Side-chain changes in a nanobody directed at an IS200-like transposase

The target is a transposase IS200-like domain-containing protein from Candidatus Roizmanbacteria.

Target sequence, possibly a single domain: MPGRTHTFITGGVYHVYNRSIEGKKILTLEALCNKFLQIMWYYRSTASLLRLSNLFRLGNVFKKTYLKTVEDNSTFRVSILAYCLMPTHYHLLLRQNKNGGISHYVSQIQNSFTRYSNVKQKRSGPLFIHRFQSKPVVSDEVFKHVSRYIHLNSYSSGIVDNVFSYAWSSLHEYMEGGNPKWRLCDTVPLLQLFNQDKERYKKFILNNADYQKTLEICKYADRSHL

Starting nanobody, numbered sequentially along the chain: EVQLVESGGGLVQAGGFLRLSCELRGSTIKDYYTAWFRQAPGKEREFVAGMSEEAYYAEFVKGRFTISRDNAKSTVYLQMSSLKPEDTAIYFCARGTYSYPSLLGAFYAYWGRGTQVTVSS

Folding the sequences together gives this model.
């Protein structure tokens, strides 16, 4: 049992994903999706010592100072590079910044969301399959295609006809003139592969030849209906 | 303007030693992550070793290579020992915009021109 799980390497980039138990649609309501993104924003920081639900107990001055530390990227156990929230599953593209960062982060976001959702829905028990999936991103080429797979997931899954209209992915953070509600992603590394030009990334997203290569590279996730 | 200058490459027999140097000009290495990458003909560029305060090594070179730095000289070193023919590559020095590690080239803004290492059998 010990040593079966792939150990995340600090400085490594990983495609991280999981699905709901029994295919339940747990990420359809706007309030739940917003809460999931807020949870992702909060728990990426090692300075997040309090439960998110307990933050409102802080005085305004303390809360403001505390949240400035939480937002300081030097405290991040992970960097978020891309994400997509689907009704029955999520995809994350994460860089591990500190030892144990990815495992800790995923555990905290799943547990925090499960508690929130159960209270709101008057339910109990787990929402996610007990063990999330991961795949190392081993090259810049794989990095590009995994990001494409994640950003196109709402279209390829048939949820939207126009992927640019889907609110619950990081694609808007990579688009010229985008106005994302949450600014979660470090977009610089991926855009460096496109000369820091968001229009070049958009063309890559829309290119049919790149689509076929993306399917080949990401087939491990696609076989899980993700 | 930030420039990275590699030196110390060359031809060496299997089992031999080389010390690569990367001098950073126009900035400091303090508070930034500096790494060595390599690229063999026909292959993608791959991470070898990197550091800021703490060193990290690719699995294939662990135990054979040591990365170190001299902040006063703005220089990062790669001490290479027990060299194998499969270590033959152009070795690049790179510096990120962050103080924590990255294994992908996408996370590095500044690159040197590279230095050739050739290991003969």
């Amino acid at each position: 049992m010990p040593g079966r799980t792939h150990t995340f390497i600090t400085g490594g980039v990983y495609h991280v994903y999981n699905r709901s138990i029994e295919g339940k649609k747990i990420l359809t309501l706007e309030a739940l999706c917003n809460k999931f993104l807020q949870i992702m924003w909060y728990y990426r920081s090692t300075a997040s010592l309090l439960r998110l639900s307990n933050l409102f107990r802080l005085g305004n001055v303390f809360k403001k100072t505390y949240l400035k530390t939480v937002e300081d990227n030097s405290t991040f156990r992970v960097s978020i590079l891309a994400y997509c929230l689907m009704p029955t599953h999520y995809h994350l593209l994460l860089r591990q910044n500190k030892n144990g960062g990815i495992s800790h982060y995923v555990s905290q976001i799943q547990n925090s969301f499960t508690r929130y959702s159960n209270v709101k829905q008057k339910r109990s028990g787990p929402l996610f399959i007990h063990r999330f999936q991961s795949k190392p991103v081993v090259s810049d080429e794989v990095f590009k295609h995994v990001s494409r797979y994640i950003h196109l997931n709402s279209y390829s899954s048939g949820i939207v006809d126009n992927v640019f209209s889907y609110a619950w992915s990081s694609l808007h953070e990579y688009m010229e003139g985008g106005n994302p509600k949450w600014r979660l992603c470090d977009t610089v590394p991926l855009l460096q592969l496109f000369n820091q030009d968001k229009e070049r990334y958009k063309k890559f997203i829309l290119n049919n030849a790149d689509y076929q290569k993306t399917l080949e590279i990401c087939k491990y996730a696609d076989r899980s209906h993700l | 303007e930030v420039q990275l200058v590699e030196s110390g490459g060359g031809l060496v027999q299997a089992g031999g030693f080389l010390r690569l140097s990367c001098e950073l000009r126009g900035s400091t290495i303090k508070d930034y992550y500096t790494a060595w990458f390599r690229q063999a003909p026909g292959k993608e560029r791959e991470f070898v070793a990197g550091m800021s305060e703490e060193a990290y090594y690719a699995e294939f070179v662990k135990g054979r290579f040591t990365i170190s730095r001299d902040n006063a000289k703005s220089t990062v070193y790669l001490q290479m020992s027990s060299l194998k023919p499969e270590d033959t590559a152009i070795y690049f020095c790179a510096r990120g915009t962050y103080s924590y590690p990255s294994l992908l080239g996408a996370f590095y803004a500044y690159w040197g021109r590279g230095t050739q290492v050739t290991v003969s059998s």

Every structure and binding outcome here is a computer prediction, not a measurement.

The first round makes the change L104Q in the binder's CDR3 loop, and modeling suggests a large loss of affinity. Leu104 rests against the target's Val13, Ser139 and Phe143, whereas the glutamine variant cannot be placed reliably. A polar amide probably suits this largely hydrophobic patch poorly. The starting design remains the incumbent, the best so far.

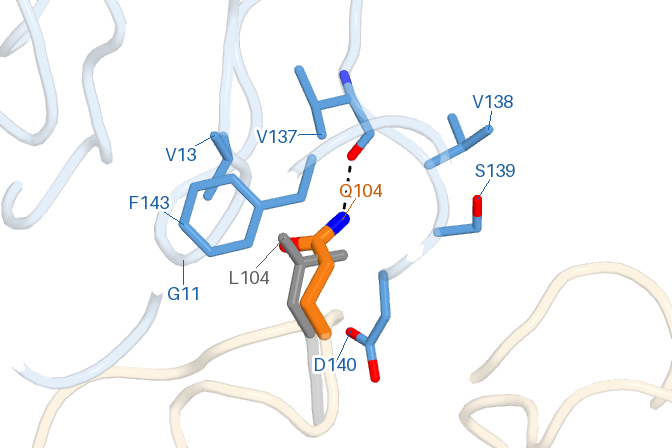
L104Q near target Val13, Ser139 and Phe143, with the old side chain gray, the new one orange and target residues blue. The close-ups each come from a single predicted structure, whose polar contacts are dashed; some don't hold up in repeat predictions, and the text doesn't count them.

Carrying Y98T, also in CDR3, the modeled complex appears more stable than the incumbent. Tyr98 hydrogen-bonds to the target's Asp186, while threonine finds no lasting partner. Nearby, the binder's Tyr100 gives up a backbone hydrogen bond to target Arg95, bonds to the backbone of Asn73 and Ser74, and settles against Ser74. The benefit may therefore be indirect, with a smaller residue letting its neighbor sit better. Y98T is kept.

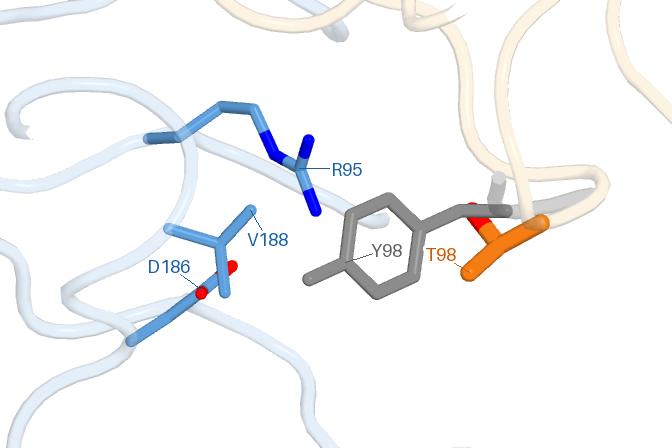
Y98T with target Arg95, Asp186 and Val188.

The binder with A106L is predicted to bind far less well than the incumbent. Ala106 nestles among the target's Phe143, Pro189 and Leu193, its backbone hydrogen-bonded to Asp140. With leucine, no dependable binding arrangement emerges. The site is hydrophobic but seems to lack room for much more than a methyl group, and alanine stays.

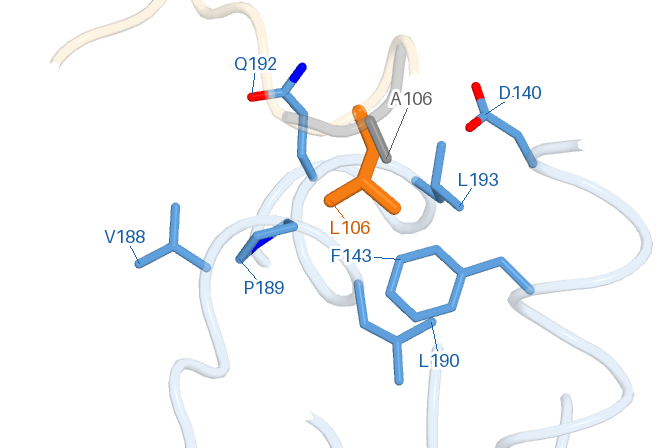
A106L laid onto the incumbent's pose, among target Asp140, Phe143, Pro189 and Leu193.

Computed affinity following Y108W turns out much lower. The binder's Tyr108 hydrogen-bonds to target Gln192 through its backbone, which tryptophan could also do, yet the variant's position on the target is uncertain. The contacts do not explain the loss, and the change is dropped.

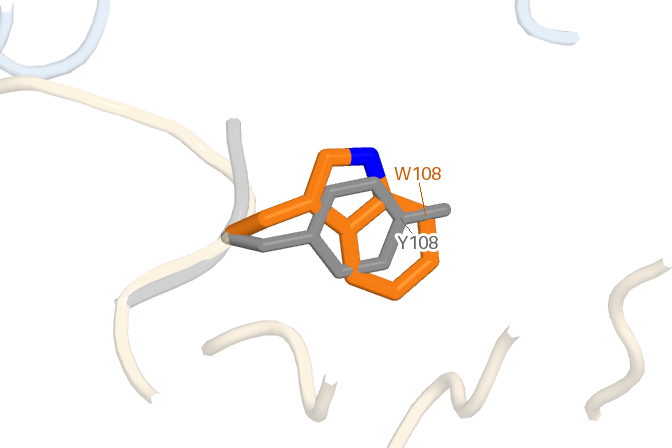
Y108W laid onto the incumbent's pose, with no target residue close enough to draw.

With F107L introduced, predicted affinity falls steeply. The binder's Phe107 spans the target's Val13, Leu81 and Arg95, on strands, and Phe143 and Pro189, on helices. Leucine retains only Arg95 and Pro189. The binder's Tyr100 also loses its hold on target Asn73 and Ser74, and new packing by Tyr100, Leu103 and Leu104 does not compensate. Leucine apparently lacks the ring's reach, so phenylalanine stays.

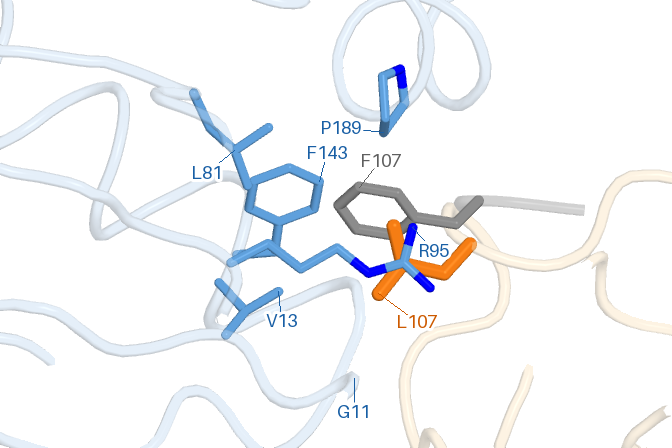
F107L among target Val13, Leu81, Arg95, Phe143 and Pro189.

Modeling suggests that, upon L104F, the binder loses much of its affinity. Leucine's fit against target Val13, Ser139 and Phe143 gives way to a complex with no well-defined geometry. Hydrophobicity alone seems insufficient here, perhaps because a rigid ring is too bulky. The incumbent stands.

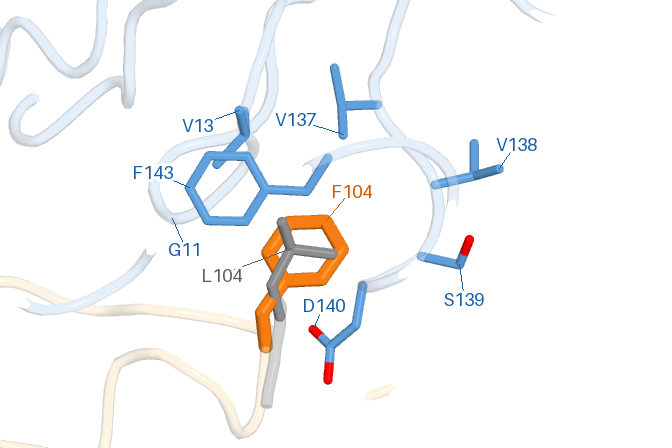
L104F beside target Val13, Ser139 and Phe143.

Carrying T97Y+L103R, the predicted complex appears more stable than the incumbent. In CDR3, Thr97 has no persistent contact, but tyrosine reaches the target's Val188 and hydrogen-bonds to Gln192, plausibly a good use of a large ring with a polar tip. The binder's Arg103 preserves leucine's main-chain hydrogen bond and packing with target Gly11 but loses Gly12. The new contacts belong to tyrosine, although the round cannot apportion credit. Both changes are carried forward.

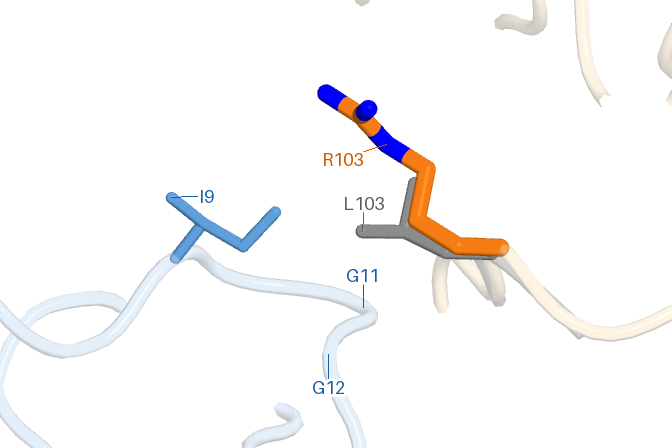
L103R beside target Ile9, Gly11 and Gly12.

The binder with S102N+F107M falls far short of the incumbent in predicted binding. Ser102 only grazes target Gly11 and Arg95, while asparagine leans on Arg95. Methionine keeps the ring's contacts with target Leu81, Phe143 and Pro189 but not Val13 or Arg95. The binder's Ala106 also loses Pro189 and a backbone hydrogen bond to Gln192. A flexible chain may brace the loop less well than a ring, but neither change is tested alone, and neither is kept.

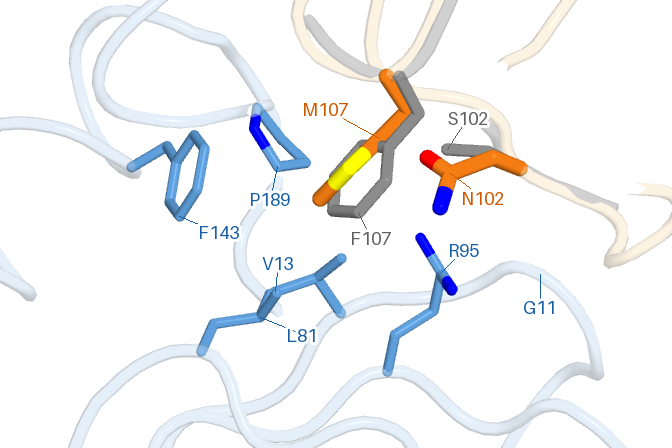
S102N+F107M with target Gly11, Val13, Leu81, Arg95, Phe143 and Pro189.

Expected affinity following Y97G+F107L is much lower, and the variant finds no convincing placement. Glycine removes the side chain that meets target Val188 and Gln192, while leucine repeats a change already costly on its own. Glycine's share of the loss is thus unknown. The pair is discarded.

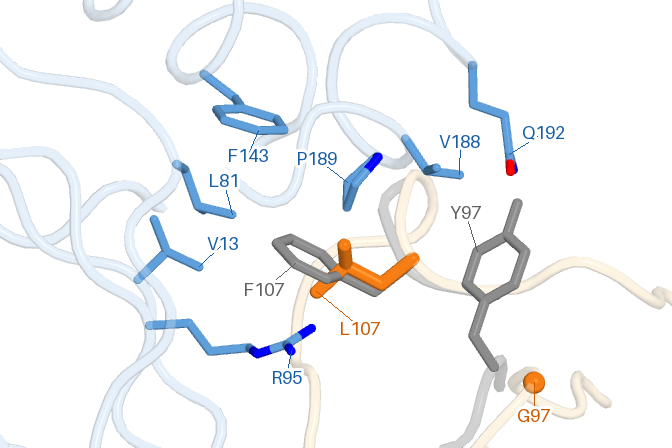
Y97G+F107L with target Val13, Leu81, Arg95, Val188 and Gln192.

With G105R introduced, predicted affinity holds about steady. The binder's Gly105 lies at the fringe of target Asp140 and Gln192. Arginine forms a salt bridge with Asp140, and the binder's Tyr97 gains packing against Gln192. The cost of desolvating and ordering a long charged side chain may offset the attraction. The incumbent keeps its glycine.

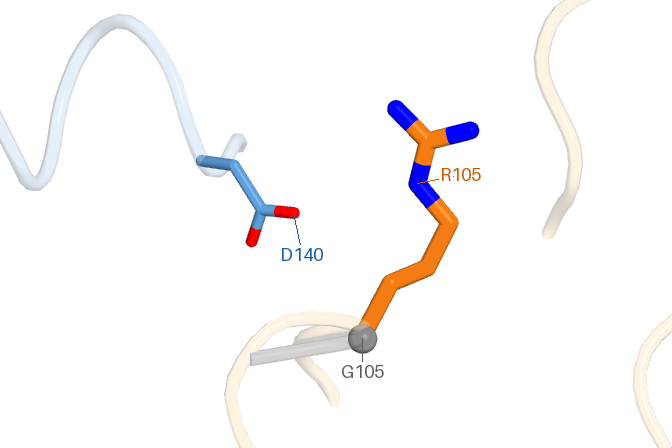
G105R beside target Asp140.

Modeling suggests that Y56S+L104I costs the binder a great deal of affinity. In CDR2, Tyr56 only brushes target Thr10 and Asn99, and serine makes no sustained contact. Isoleucine at 104 keeps target Val13 but exchanges Ser139 and Phe143 for Val137 and Asp140, while the binder's Ala106 loses its backbone bond to Gln192. Branching nearer the backbone may spoil the fit, though Y56S could also contribute. Both changes are set aside.

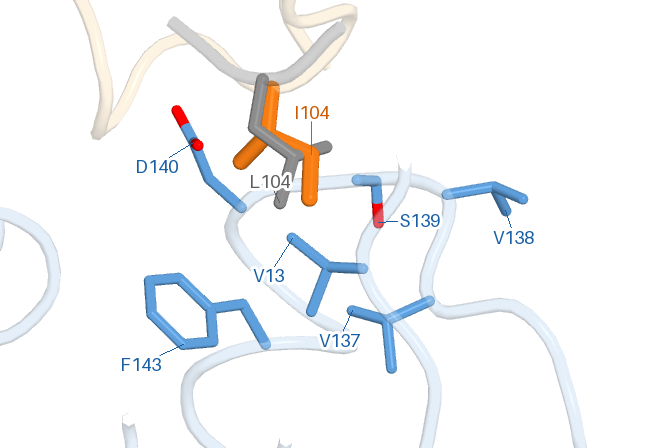
L104I among target Val13, Val137, Ser139, Asp140 and Phe143.

Carrying S102G, the computed complex appears more stable than the incumbent. Serine lightly touches target Gly11 and Arg95, and glycine just skims Gly11. Elsewhere, the binder's Tyr97 gains packing against target Gln192, as does Arg103 against Gly12, although Phe107 parts from target Phe143. Glycine's backbone freedom may let CDR3 settle more comfortably. The change joins the incumbent.

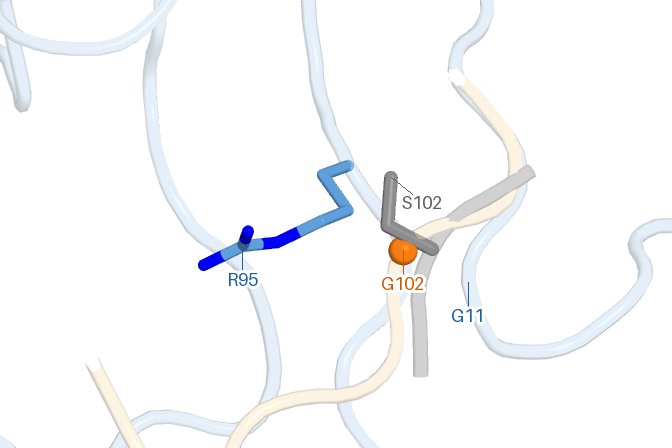
S102G near target Gly11 and Arg95.

The binder with F107D is predicted to underperform the incumbent. Aspartate forms a salt bridge with target Arg95 but surrenders the ring's packing against Val13, Leu81, Arg95 and Pro189. The binder's Tyr56 and Arg103 also lose contact with target Thr10 and Gly12, respectively. The charge pair seems to repay only part of the lost packing, and phenylalanine is retained.

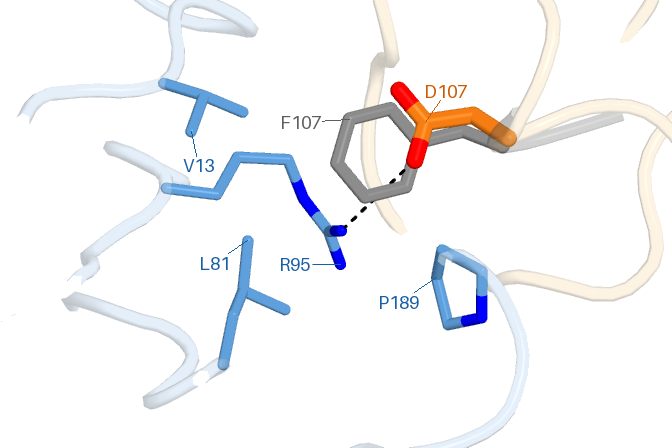
F107D among target Val13, Leu81, Arg95 and Pro189.

Modeled affinity following L104S turns out far lower. The binder's Leu104 now covers target Val13, Val138, Ser139 and Phe143. Serine instead hydrogen-bonds to target Asp140, which loses its bond to the backbone of the binder's Ala106. Trading one polar contact for another presumably does nothing to replace the buried surface. Leucine stays.

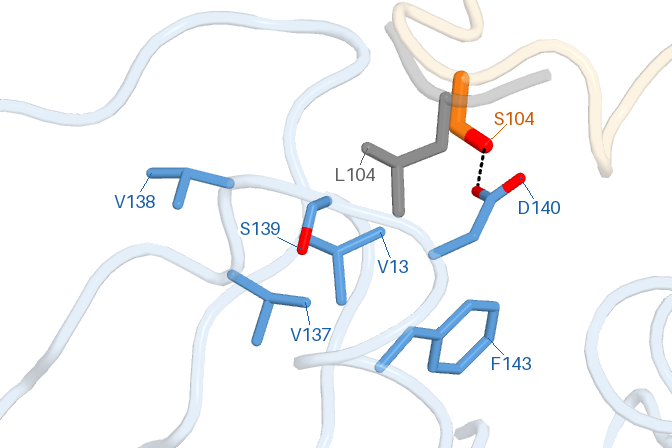
L104S with target Val13, Val138, Ser139, Asp140 and Phe143.

With Y56I+F107Y introduced, predicted affinity drops sharply. Isoleucine still meets target Thr10, as Tyr56 does in the incumbent. Tyr107 keeps target Val13, Arg95 and Pro189 but loses Leu81, and the binder's Arg103 leaves Gly12. New contacts from the binder's Glu44 to target Ser139 and from Pro101 to Gly11 do not make up the difference. The added hydroxyl may be unwelcome near Leu81, but the two changes cannot be separated. Neither is adopted.

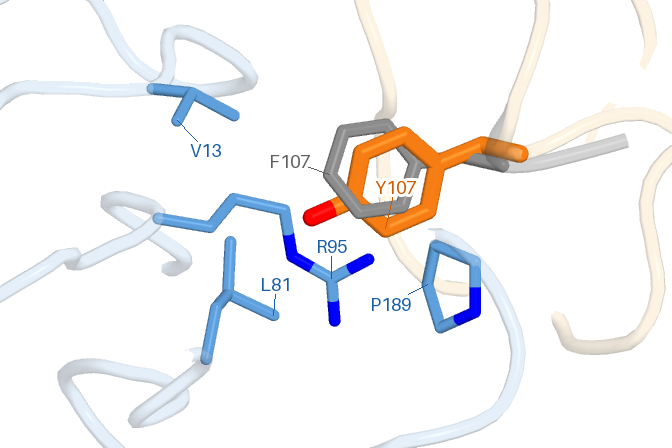
F107Y among target Val13, Leu81, Arg95 and Pro189.

The best design overall carries T97Y+Y98T+S102G+L103R and is predicted to bind far better than the start, with a confidently modeled interface.

Final sequence: EVQLVESGGGLVQAGGFLRLSCELRGSTIKDYYTAWFRQAPGKEREFVAGMSEEAYYAEFVKGRFTISRDNAKSTVYLQMSSLKPEDTAIYFCARGYTSYPGRLGAFYAYWGRGTQVTVSS

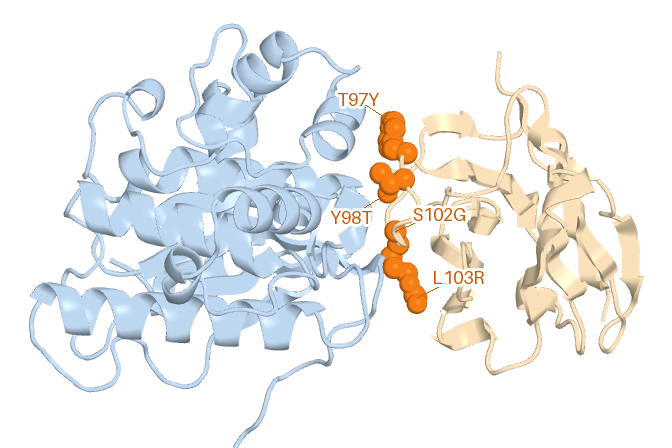
The final complex, with the target pale blue, the binder pale orange and the side chains that differ from the start as orange spheres.

For this target, the predictions favor a CDR3 with a closely fitted hydrophobic core. The binder's Leu104 lies against target Val13 and Phe143, a small Ala106 against Phe143, Pro189 and Leu193, and the plain ring of Phe107 across Val13, Leu81, Arg95 and Pro189. Main-chain hydrogen bonds from binder positions 103, 106 and 108 tie the loop to target Gly11, Asp140 and Gln192.

Around that core, they favor Tyr97 facing target Val188 and Gln192, tested together with Arg103, and Tyr100 lying along the target backbone from Asn73 to Phe76. The smaller Thr98 and Gly102 seem to help by letting their neighbors fit. The predictions disfavor polar residues or phenylalanine at 104, extra bulk at 106, tryptophan at 108 and every tested variant lacking Phe107. A new salt bridge brings no clear predicted gain at 105 and does not substitute for the ring at 107.